Recognition of a YdhG-like domain by an antibody Fv

The target is a bacterial YdhG-like domain-containing protein, possibly a single domain of it, with this sequence: MKSPWYEYLNKLDKEKRDIVVTILAIAKKHTLEPEETMSYGVPTLKSNGNYIIAVAAHKNHVGVYPFGEAPIIAVKHMLGDVKTSKGTICFPYNALPTEEQLAAIVAFNLNR

Its site is a largely helical surface with adjoining loops, where nonpolar patches lie between charged side chains. The starting binder is an antibody Fv: VH: EVQLVESGGGLVQPGGSLRLSCAASGFTLSRYGMHWVRQAPGKGLEWVGWILTSYGLNDYADSVKGRFTISADTSKNTAYLQMNSLRAEDTAVYYCARLDKYTSYWGQGTLVTVSS VL: DIQMTQSPSSLSASVGDRVTITCRASQDIFYYLAWYQQKPGKAPKLLIYSADKLESGVPSRFSGSGSGTDFTLTISSLQPEDFATYYCQQKLITPKTFGQGTKVEIK

Predicted structure:
Amino acid sequence: MKSPWYEYLNKLDKEKRDIVVTILAIAKKHTLEPEETMSYGVPTLKSNGNYIIAVAAHKNHVGVYPFGEAPIIAVKHMLGDVKTSKGTICFPYNALPTEEQLAAIVAFNLNR
Amino acid sequence: EVQLVESGGGLVQPGGSLRLSCAASGFTLSRYGMHWVRQAPGKGLEWVGWILTSYGLNDYADSVKGRFTISADTSKNTAYLQMNSLRAEDTAVYYCARLDKYTSYWGQGTLVTVSS
Amino acid sequence: DIQMTQSPSSLSASVGDRVTITCRASQDIFYYLAWYQQKPGKAPKLLIYSADKLESGVPSRFSGSGSGTDFTLTISSLQPEDFATYYCQQKLITPKTFGQGTKVEIK
């Protein structure tokens, strides 16, 4: 019984693994008919063939990848000083994403 | 200035219904998570549920799921808590709140008493 | 659901005392924890967010510590206006459960 995320998660130290697993679990709770997959080497959730959200641990931040600039623009008012770019939201380990932020990203992508 | 004002509390019999309102000013309610929190007399705080209106999201505590519905009217900048099939244990002061990462905003609360 | 257990349920202390209140989560919530103060007849007021960050305008005698499952609110020198009930809340995932509260009474 191996998640497609298993090998990625096993390469992380325990602290980063626990964080990534938790963020993905929160996002999955809000994802209609979730499918776990990998995209560009990053743990990813899909719904009905659509890419919803991907999450990766980096040295100094968690990357949240909402598959486009549009979902980032839609939730930017909730992000405060969190750094964003096209396709990426960079959450420092001392400012991890809230359920509200994750749920908003997921819902935007479910309702495109 | 952010303000939240609850209204609609009162006395209702078991099995009855009541709708609470939360009028917001100083921000666009539909763009933020709006929470309902209740407190039974002499008891602690209990999270009831939330709405994230612009994204079509709701969630509820198990104790009220299926009986309570949170909604919003964006034209009135107002959230609602529809309470159905009320029970004595639903007796509480009901607060609406915006619970941001770095701060919180609360209304004054409105009392709901469920009694025969 | 994540259960939050506060200790003690109540305490009495004198002005100037150091007061500590603990909160335990039934599972790892990292630092997704807030502390609130509530005075009789009033709405709760946020004191601490993200386990150890002081909300704007809150006196520096309040501090929070902990991560994971065990958290502490400390009042370094209790003042008469600190008579209140204190609640922790986990903010990781809905339902965003509260602890049962700790009533602080001034002797």
């Amino acid at each position: 019984m191996k998640s497609p995320w298993y090998e990625y998660l096993n390469k992380l130290d325990k602290e980063k693994r626990d964080i990534v697993v938790t963020i993905l679990a929160i996002a999955k709770k809000h994802t209609l008919e979730p499918e776990e997959t990998m995209s560009y080497g990053v743990p990813t959730l899909k719904s009905n063939g659509n890419y919803i959200i991907a999450v990766a641990a980096h040295k100094n931040h968690v990357g949240v990848y909402p598959f486009g600039e549009a979902p980032i623009i839609a939730v930017k008012h909730m992000l405060g000083d969190v750094k964003t770019s096209k396709g990426t939201i960079c959450f420092p380990y001392n400012a991890l994403p809230t359920e509200e932020q994750l749920a908003a990203i997921v819902a935007f992508n479910l309702n495109r | 200035e952010v303000q939240l004002v609850e209204s609609g509390g009162g006395l209702v019999q078991p099995g009855g219904s009541l709708r609470l309102s939360c009028a917001a000013s100083g921000f666009t309610l539909s763009r933020y998570g709006m929470h309902w929190v209740r407190q039974a007399p002499g008891k602690g705080l209990e999270w009831v549920g939330w709405i994230l209106t612009s994204y079509g999201l709701n969630d509820y505590a198990d104790s009220v799921k299926g009986r309570f519905t949170i909604s919003a009217d964006t034209s009135k900048n107002t959230a609602y808590l529809q309470m159905n099939s009320l029970r004595a244990e639903d007796t509480a002061v009901y607060y609406c709140a915006r619970l941001d990462k770095y701060t919180s905003y609360w209304g004054q609360g409105t009392l709901v008493t469920v009694s025969s | 659901d994540i259960q939050m257990t506060q200790s003690p349920s109540s305490l009495s202390a004198s002005v100037g005392d150091r007061v500590t209140i603990t909160c335990r989560a039934s599972q790892d919530i990292f630092y997704y924890l807030a502390w609130y103060q509530q005075k009789p007849g009033k709405a709760p007021k946020l004191l601490i967010y993200s386990a150890d960050k002081l909300e704007s305008g809150v006196p520096s005698r309040f501090s929070g510590s902990g991560s994971g499952t065990d958290f502490t609110l400390t009042i370094s020198s209790l003042q008469p206006e600190d008579f209140a009930t204190y609640y922790c809340q986990q903010k990781l995932i809905t339902p965003k459960t509260f602890g049962q509260g700790t009533k602080v009474e001034i002797k």

The structures and effects described here are predictions from a structural model, plausible but not verified by experiment. Binder residues carry H: or L: for the heavy or light chain and are numbered sequentially along each chain; target residues have no prefix. Each round mutates the reference, meaning the best design so far.

At the start, CDR-H2 lies against A103, A104 and A107, while CDR-H3 and CDR-L1 share the loop from Y93 to T98. CDR-L3 covers T22, I26, K29 and E99.

Round 1 combines H:Y55F, H:L57I and L:F30N, and is predicted to be neutral. H:F55 gives up the tyrosine's hydrogen bond to the A74 backbone but settles against A74, V75 and A104, while H:I57 covers the same alanines as the leucine. L:N30 only grazes D18, I19 and T22, where the phenyl ring lay, and neighboring L:Y31 loses part of its hold on the target loop. Gains and losses may cancel. The starting design remains the reference.

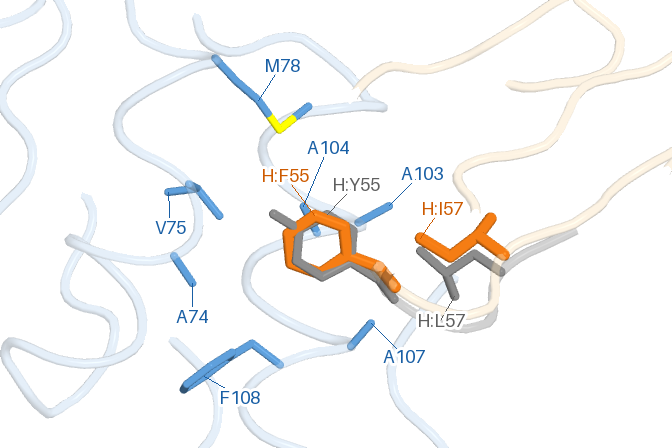
H:Y55F and H:L57I near A74, V75, A103 and A107, with old side chains gray, new ones orange and target residues blue. These views use one predicted model apiece and draw its polar contacts as dashes; some don't hold up in repeat predictions, and the text doesn't count them.

In round 2, H:L52Y, H:L99I and L:I93L together rank lower. H:Y52 meets M78 in place of A104, and H:I99 stays at the fringe of E100. L:L93 keeps I26 but lets go of K29 and E99, and the hydrogen bond from H:H35 to E100 also disappears. The cost may lie in a looser fit around these charged residues.

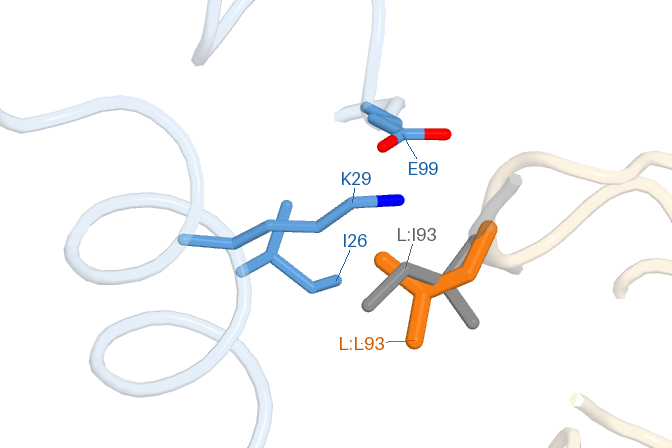
L:I93L beside I26, K29 and E99.

Round 3 introduces H:R31K, L:L92I and L:I93Y, a set computed to be strongly unfavorable. H:K31 lacks the arginine's side-chain hydrogen bond to H77. The bulky L:Y93 takes over T22 and I26 from L:92, which now bonds backbone to backbone with E99. The pose shifts and H:D59 loses its salt bridge to K29, suggesting that the altered CDR-L3 does not fit the original arrangement.

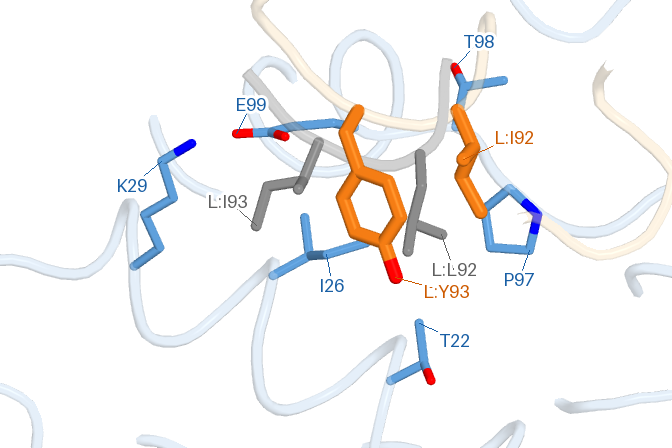
L:L92I and L:I93Y among T22, I26, K29 and E99.

With H:K101I, L:L92Q and L:I93W, round 4 ranks far lower. No reliable pose emerges, so the new contacts are unknown. On chemical grounds, isoleucine cannot replace the lysine's hydrogen bonds to the A95 and L96 backbone, and a polar amide and a large indole may suit I26 less well than aliphatic side chains do.

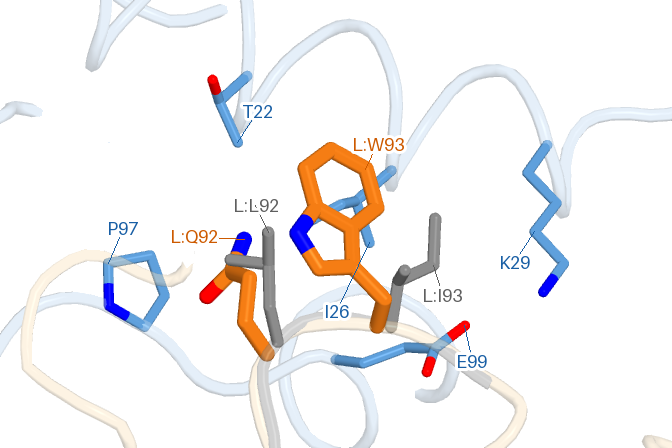
L:L92Q and L:I93W laid onto the reference pose, near T22, I26, K29 and E99.

Round 5 makes L:I93L alone, which is predicted to diminish binding. As in round 2, leucine reaches only I26, whereas isoleucine also meets K29 and E99, and L:K96 no longer rests against E99. Because the two residues are isomers, shape is the likely cause: branching close to the backbone appears to suit this position.

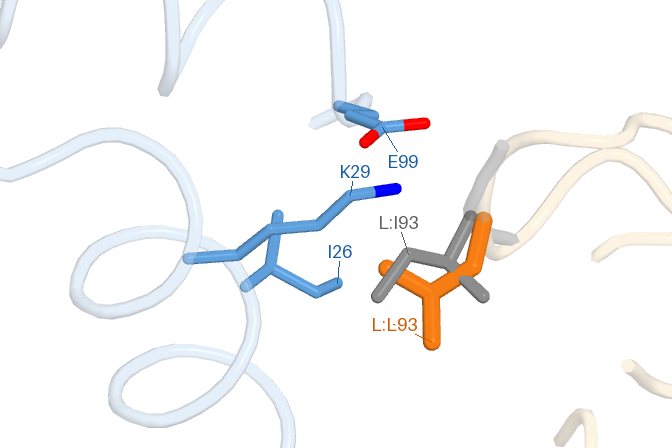
L:I93L with I26, K29 and E99.

Round 6 makes H:K101R alone, which is predicted to boost binding. Arginine lies along A95 and T98 as lysine does and keeps the hydrogen bond to the L96 backbone, though not that to A95. Its broad guanidinium group may suit the loop's exposed carbonyls, but the contacts show no clear reason for the gain. This variant becomes the reference.

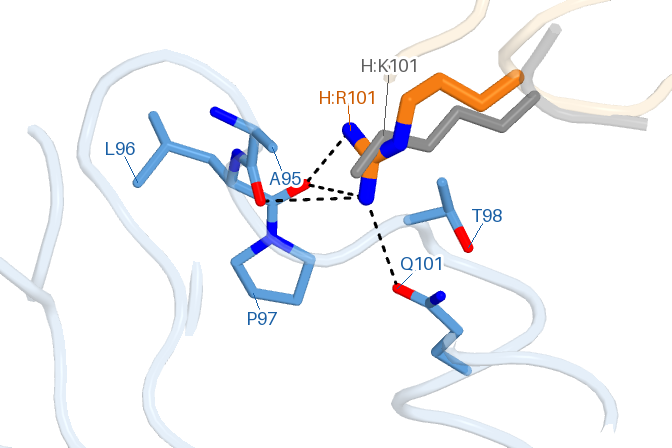
H:K101R beside A95, L96, T98 and Q101.

L:L92P, in round 7, is predicted to be strongly deleterious. The leucine covers T22 and I26, whereas the proline variant cannot be placed on the target with confidence. Proline has less reach, lacks an amide hydrogen and restricts the backbone, so it may both uncover this patch and distort CDR-L3.

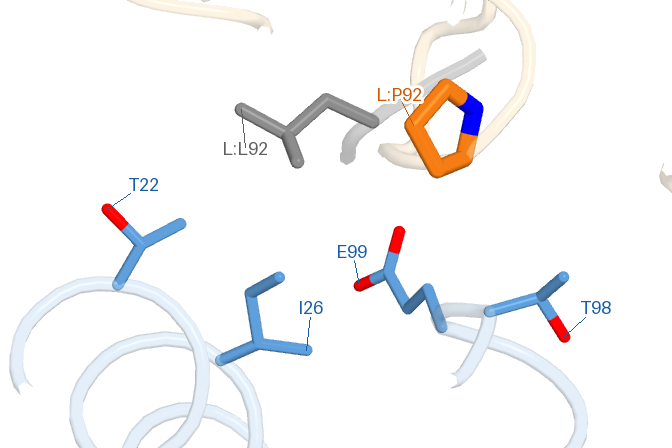
L:L92P near T22, I26 and E99.

Round 8 pairs H:L99A with L:I93M and ranks far lower. Alanine gives up a marginal contact with E100, and methionine, like leucine before it, holds I26 without K29 or E99. H:Y32 also leaves H77. Shortening H:L99 might weaken the support of CDR-H3, but the two effects cannot be separated.

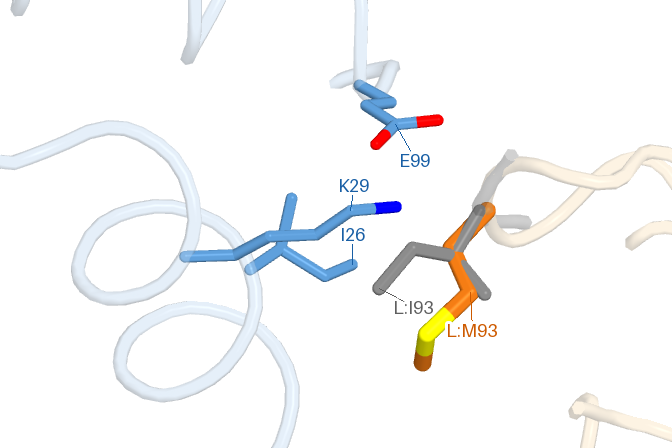
L:I93M beside I26, K29 and E99.

H:D59N and L:T94S, the mutations of round 9, are computed to be highly unfavorable. Neutral asparagine cannot keep the aspartate's salt bridge to K29. Serine retains the threonine's hydrogen bonds to E99, but loses its packing there and its bonds to K29. Removing both polar partners of this lysine at once may explain why such conservative changes cost so much.

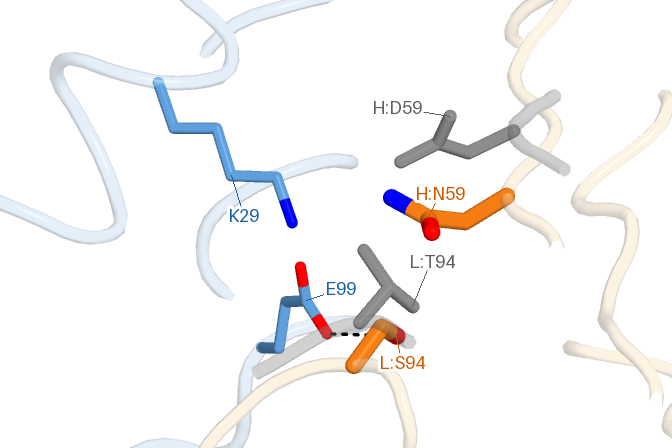
H:D59N and L:T94S around K29 and E99.

Round 10 brings H:L52F, H:D59P and L:Y32N, and the variant ranks lower. H:F52 adds M78 to the existing contact with A104. However, proline abandons K29, and L:N32 loses the tyrosine's packing and backbone hydrogen bond at P97. H:H35 also parts from E100, and these losses seem to outweigh the added nonpolar contact.

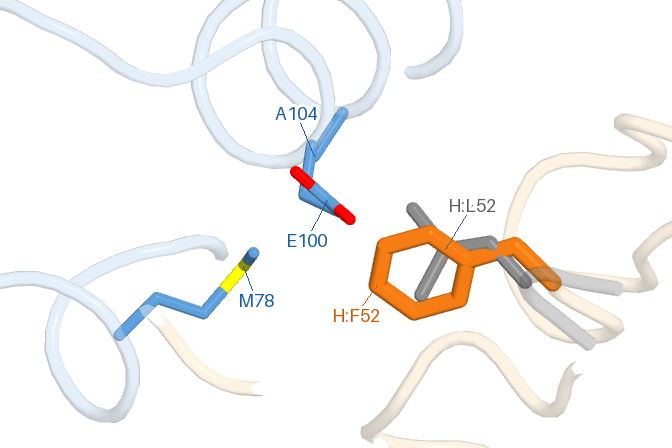
H:L52F among M78, E100 and A104.

In round 11, H:Y55F with H:Y102W is predicted to be beneficial. H:F55 trades the hydrogen bond to A74 for a nonpolar bed formed by A74, V75, A104 and F108, a natural setting for a phenyl ring. H:W102 brushes G80, where the tyrosine brushed A95. The contacts point toward H:F55, but it also belongs to the neutral set of round 1, and neither mutation is tested alone. Both enter the reference.

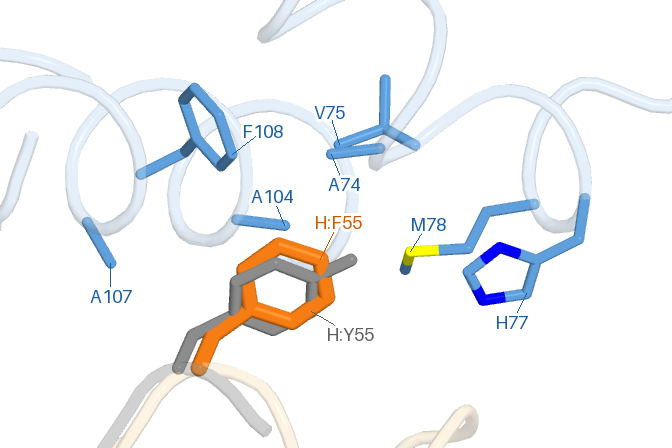
H:Y55F among A74, V75, A104 and F108.

Round 12, with H:F55L and L:Y31K, is predicted to diminish binding sharply. Leucine lies on A104 and A107 but misses A74, V75 and F108. L:K31 finds no lasting partner, whereas the tyrosine hydrogen-bonds to the backbone of Y93, A95 and L96. Either loss could contribute, and a salt bridge regained between L:K96 and E100 does not compensate.

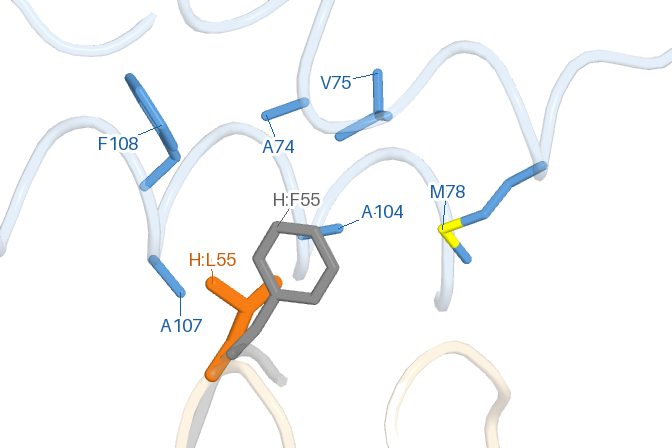
H:F55L near V75, A104, A107 and F108.

The single mutation of round 13, L:F30Y, ranks far lower. Tyrosine gains hydrogen bonds to T22 and the D18 backbone but loses the phenylalanine's contact with I19. The size of the penalty is not evident from these changes; perhaps the hydroxyl is costly to desolvate and draws the ring off its nonpolar seat.

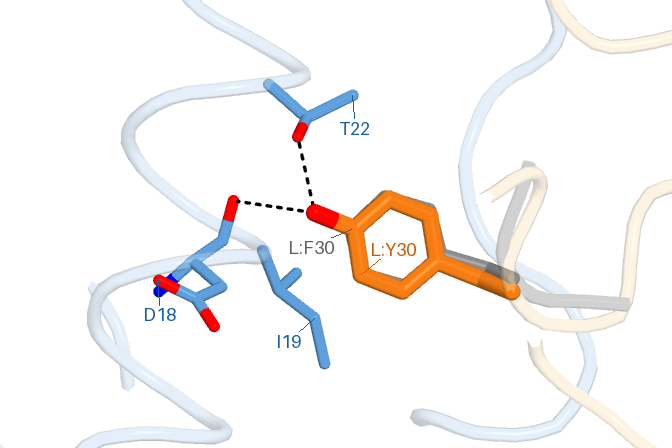
L:F30Y beside D18, I19 and T22.

Round 14 combines H:L52A, H:L57I and L:T94Y, and is computed to be very unfavorable. The variant has no well-defined pose, so any explanation is tentative. H:L52 makes only glancing contacts in the reference, and H:I57 keeps its packing in round 1. Suspicion therefore falls on the tyrosine, which may be too large for the threonine's place against K29 and E99.

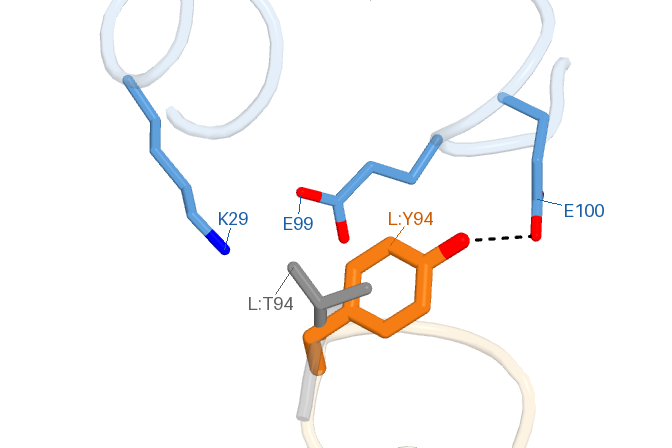
L:T94Y near K29, E99 and E100.

With L:Y31R, L:T94S and L:K96Y, round 15 ranks higher. L:R31 gives up the tyrosine's backbone hydrogen bonds and merely skirts Y93 and N94. L:S94 keeps only a bond from its backbone to E99, and L:I93 leaves K29. L:Y96 replaces a salt bridge to E99 with a hydrogen bond. Meanwhile the heavy chain gains packing, with H:L52 on M78, H:F55 on A107 and H:W102 on L79.

The local losses do not explain the result, but they may let the heavy chain seat more closely. The outcome also shows that L:T94S and the loss of L:Y31, seen in rounds 9 and 12, are tolerated in this combination. All three mutations join the reference.

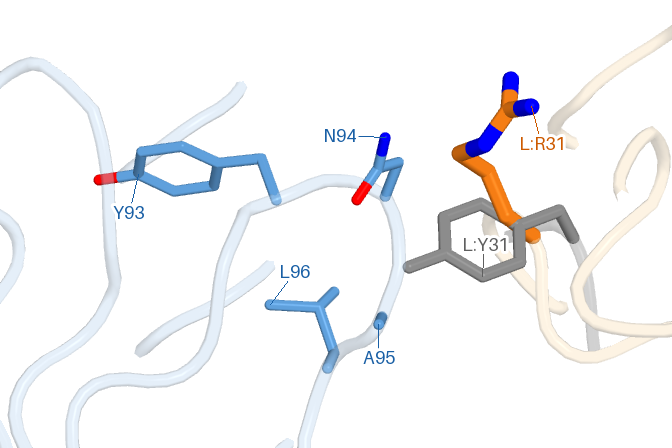
L:Y31R beside Y93, N94, A95 and L96.

H:G33S, in round 16, is predicted to be neutral. Serine rests against E100, which glycine scarcely reaches, and L:Y96 gains packing and a hydrogen bond there. The cost of desolvating the carboxylate may offset these additions. The reference is unchanged.

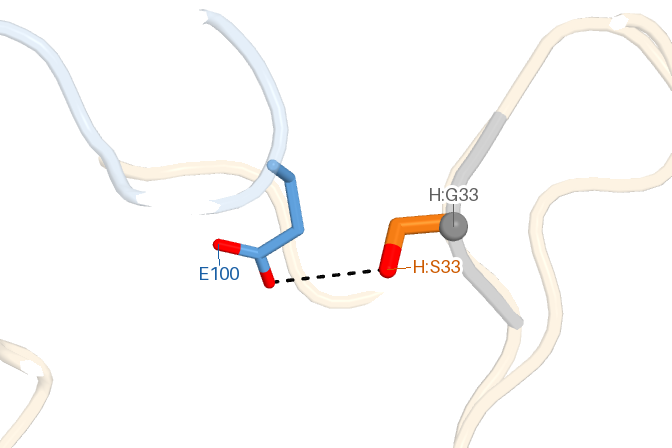
H:G33S next to E100.

The best design is thus that of round 15, which ranks far higher than the start. It carries H:Y55F, H:K101R, H:Y102W, L:Y31R, L:T94S and L:K96Y, and its interface is predicted with confidence. Its sequence is: VH: EVQLVESGGGLVQPGGSLRLSCAASGFTLSRYGMHWVRQAPGKGLEWVGWILTSFGLNDYADSVKGRFTISADTSKNTAYLQMNSLRAEDTAVYYCARLDRWTSYWGQGTLVTVSS VL: DIQMTQSPSSLSASVGDRVTITCRASQDIFRYLAWYQQKPGKAPKLLIYSADKLESGVPSRFSGSGSGTDFTLTISSLQPEDFATYYCQQKLISPYTFGQGTKVEIK

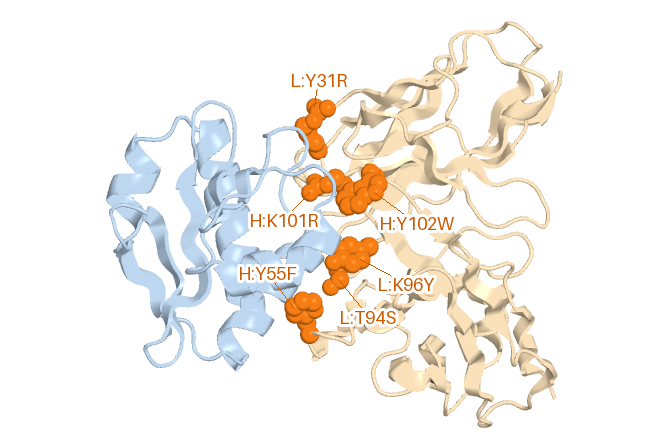
The final complex, with the target pale blue, the binder pale orange and side chains that differ from the start as orange spheres.

Against this target, the predictions favor closely fitted nonpolar side chains on the helices: phenylalanine at H:55 for V75, A104 and F108, an aliphatic residue at H:57 for A103 and A107, phenylalanine at L:30 for I19 and T22, and leucine at L:92 for T22 and I26, with isoleucine beside it at L:93. Tryptophan at H:102 extends this cover to L79 and G80. They also favor hydrogen-bond donors facing the loop backbone and the glutamates: arginine at H:101 for A95 and L96, tyrosine at L:32 for P97, histidine at H:35 for E100, and a small residue at L:94 with tyrosine at L:96 for E99.

On the evidence of single mutations, the predictions disfavor tyrosine at L:30, proline at L:92 and leucine at L:93. Combined mutations also argue against large rings at L:93 or L:94 and against removing the charge of H:D59. Overall, they appear to reward complementary shape more consistently than added hydrogen bonds.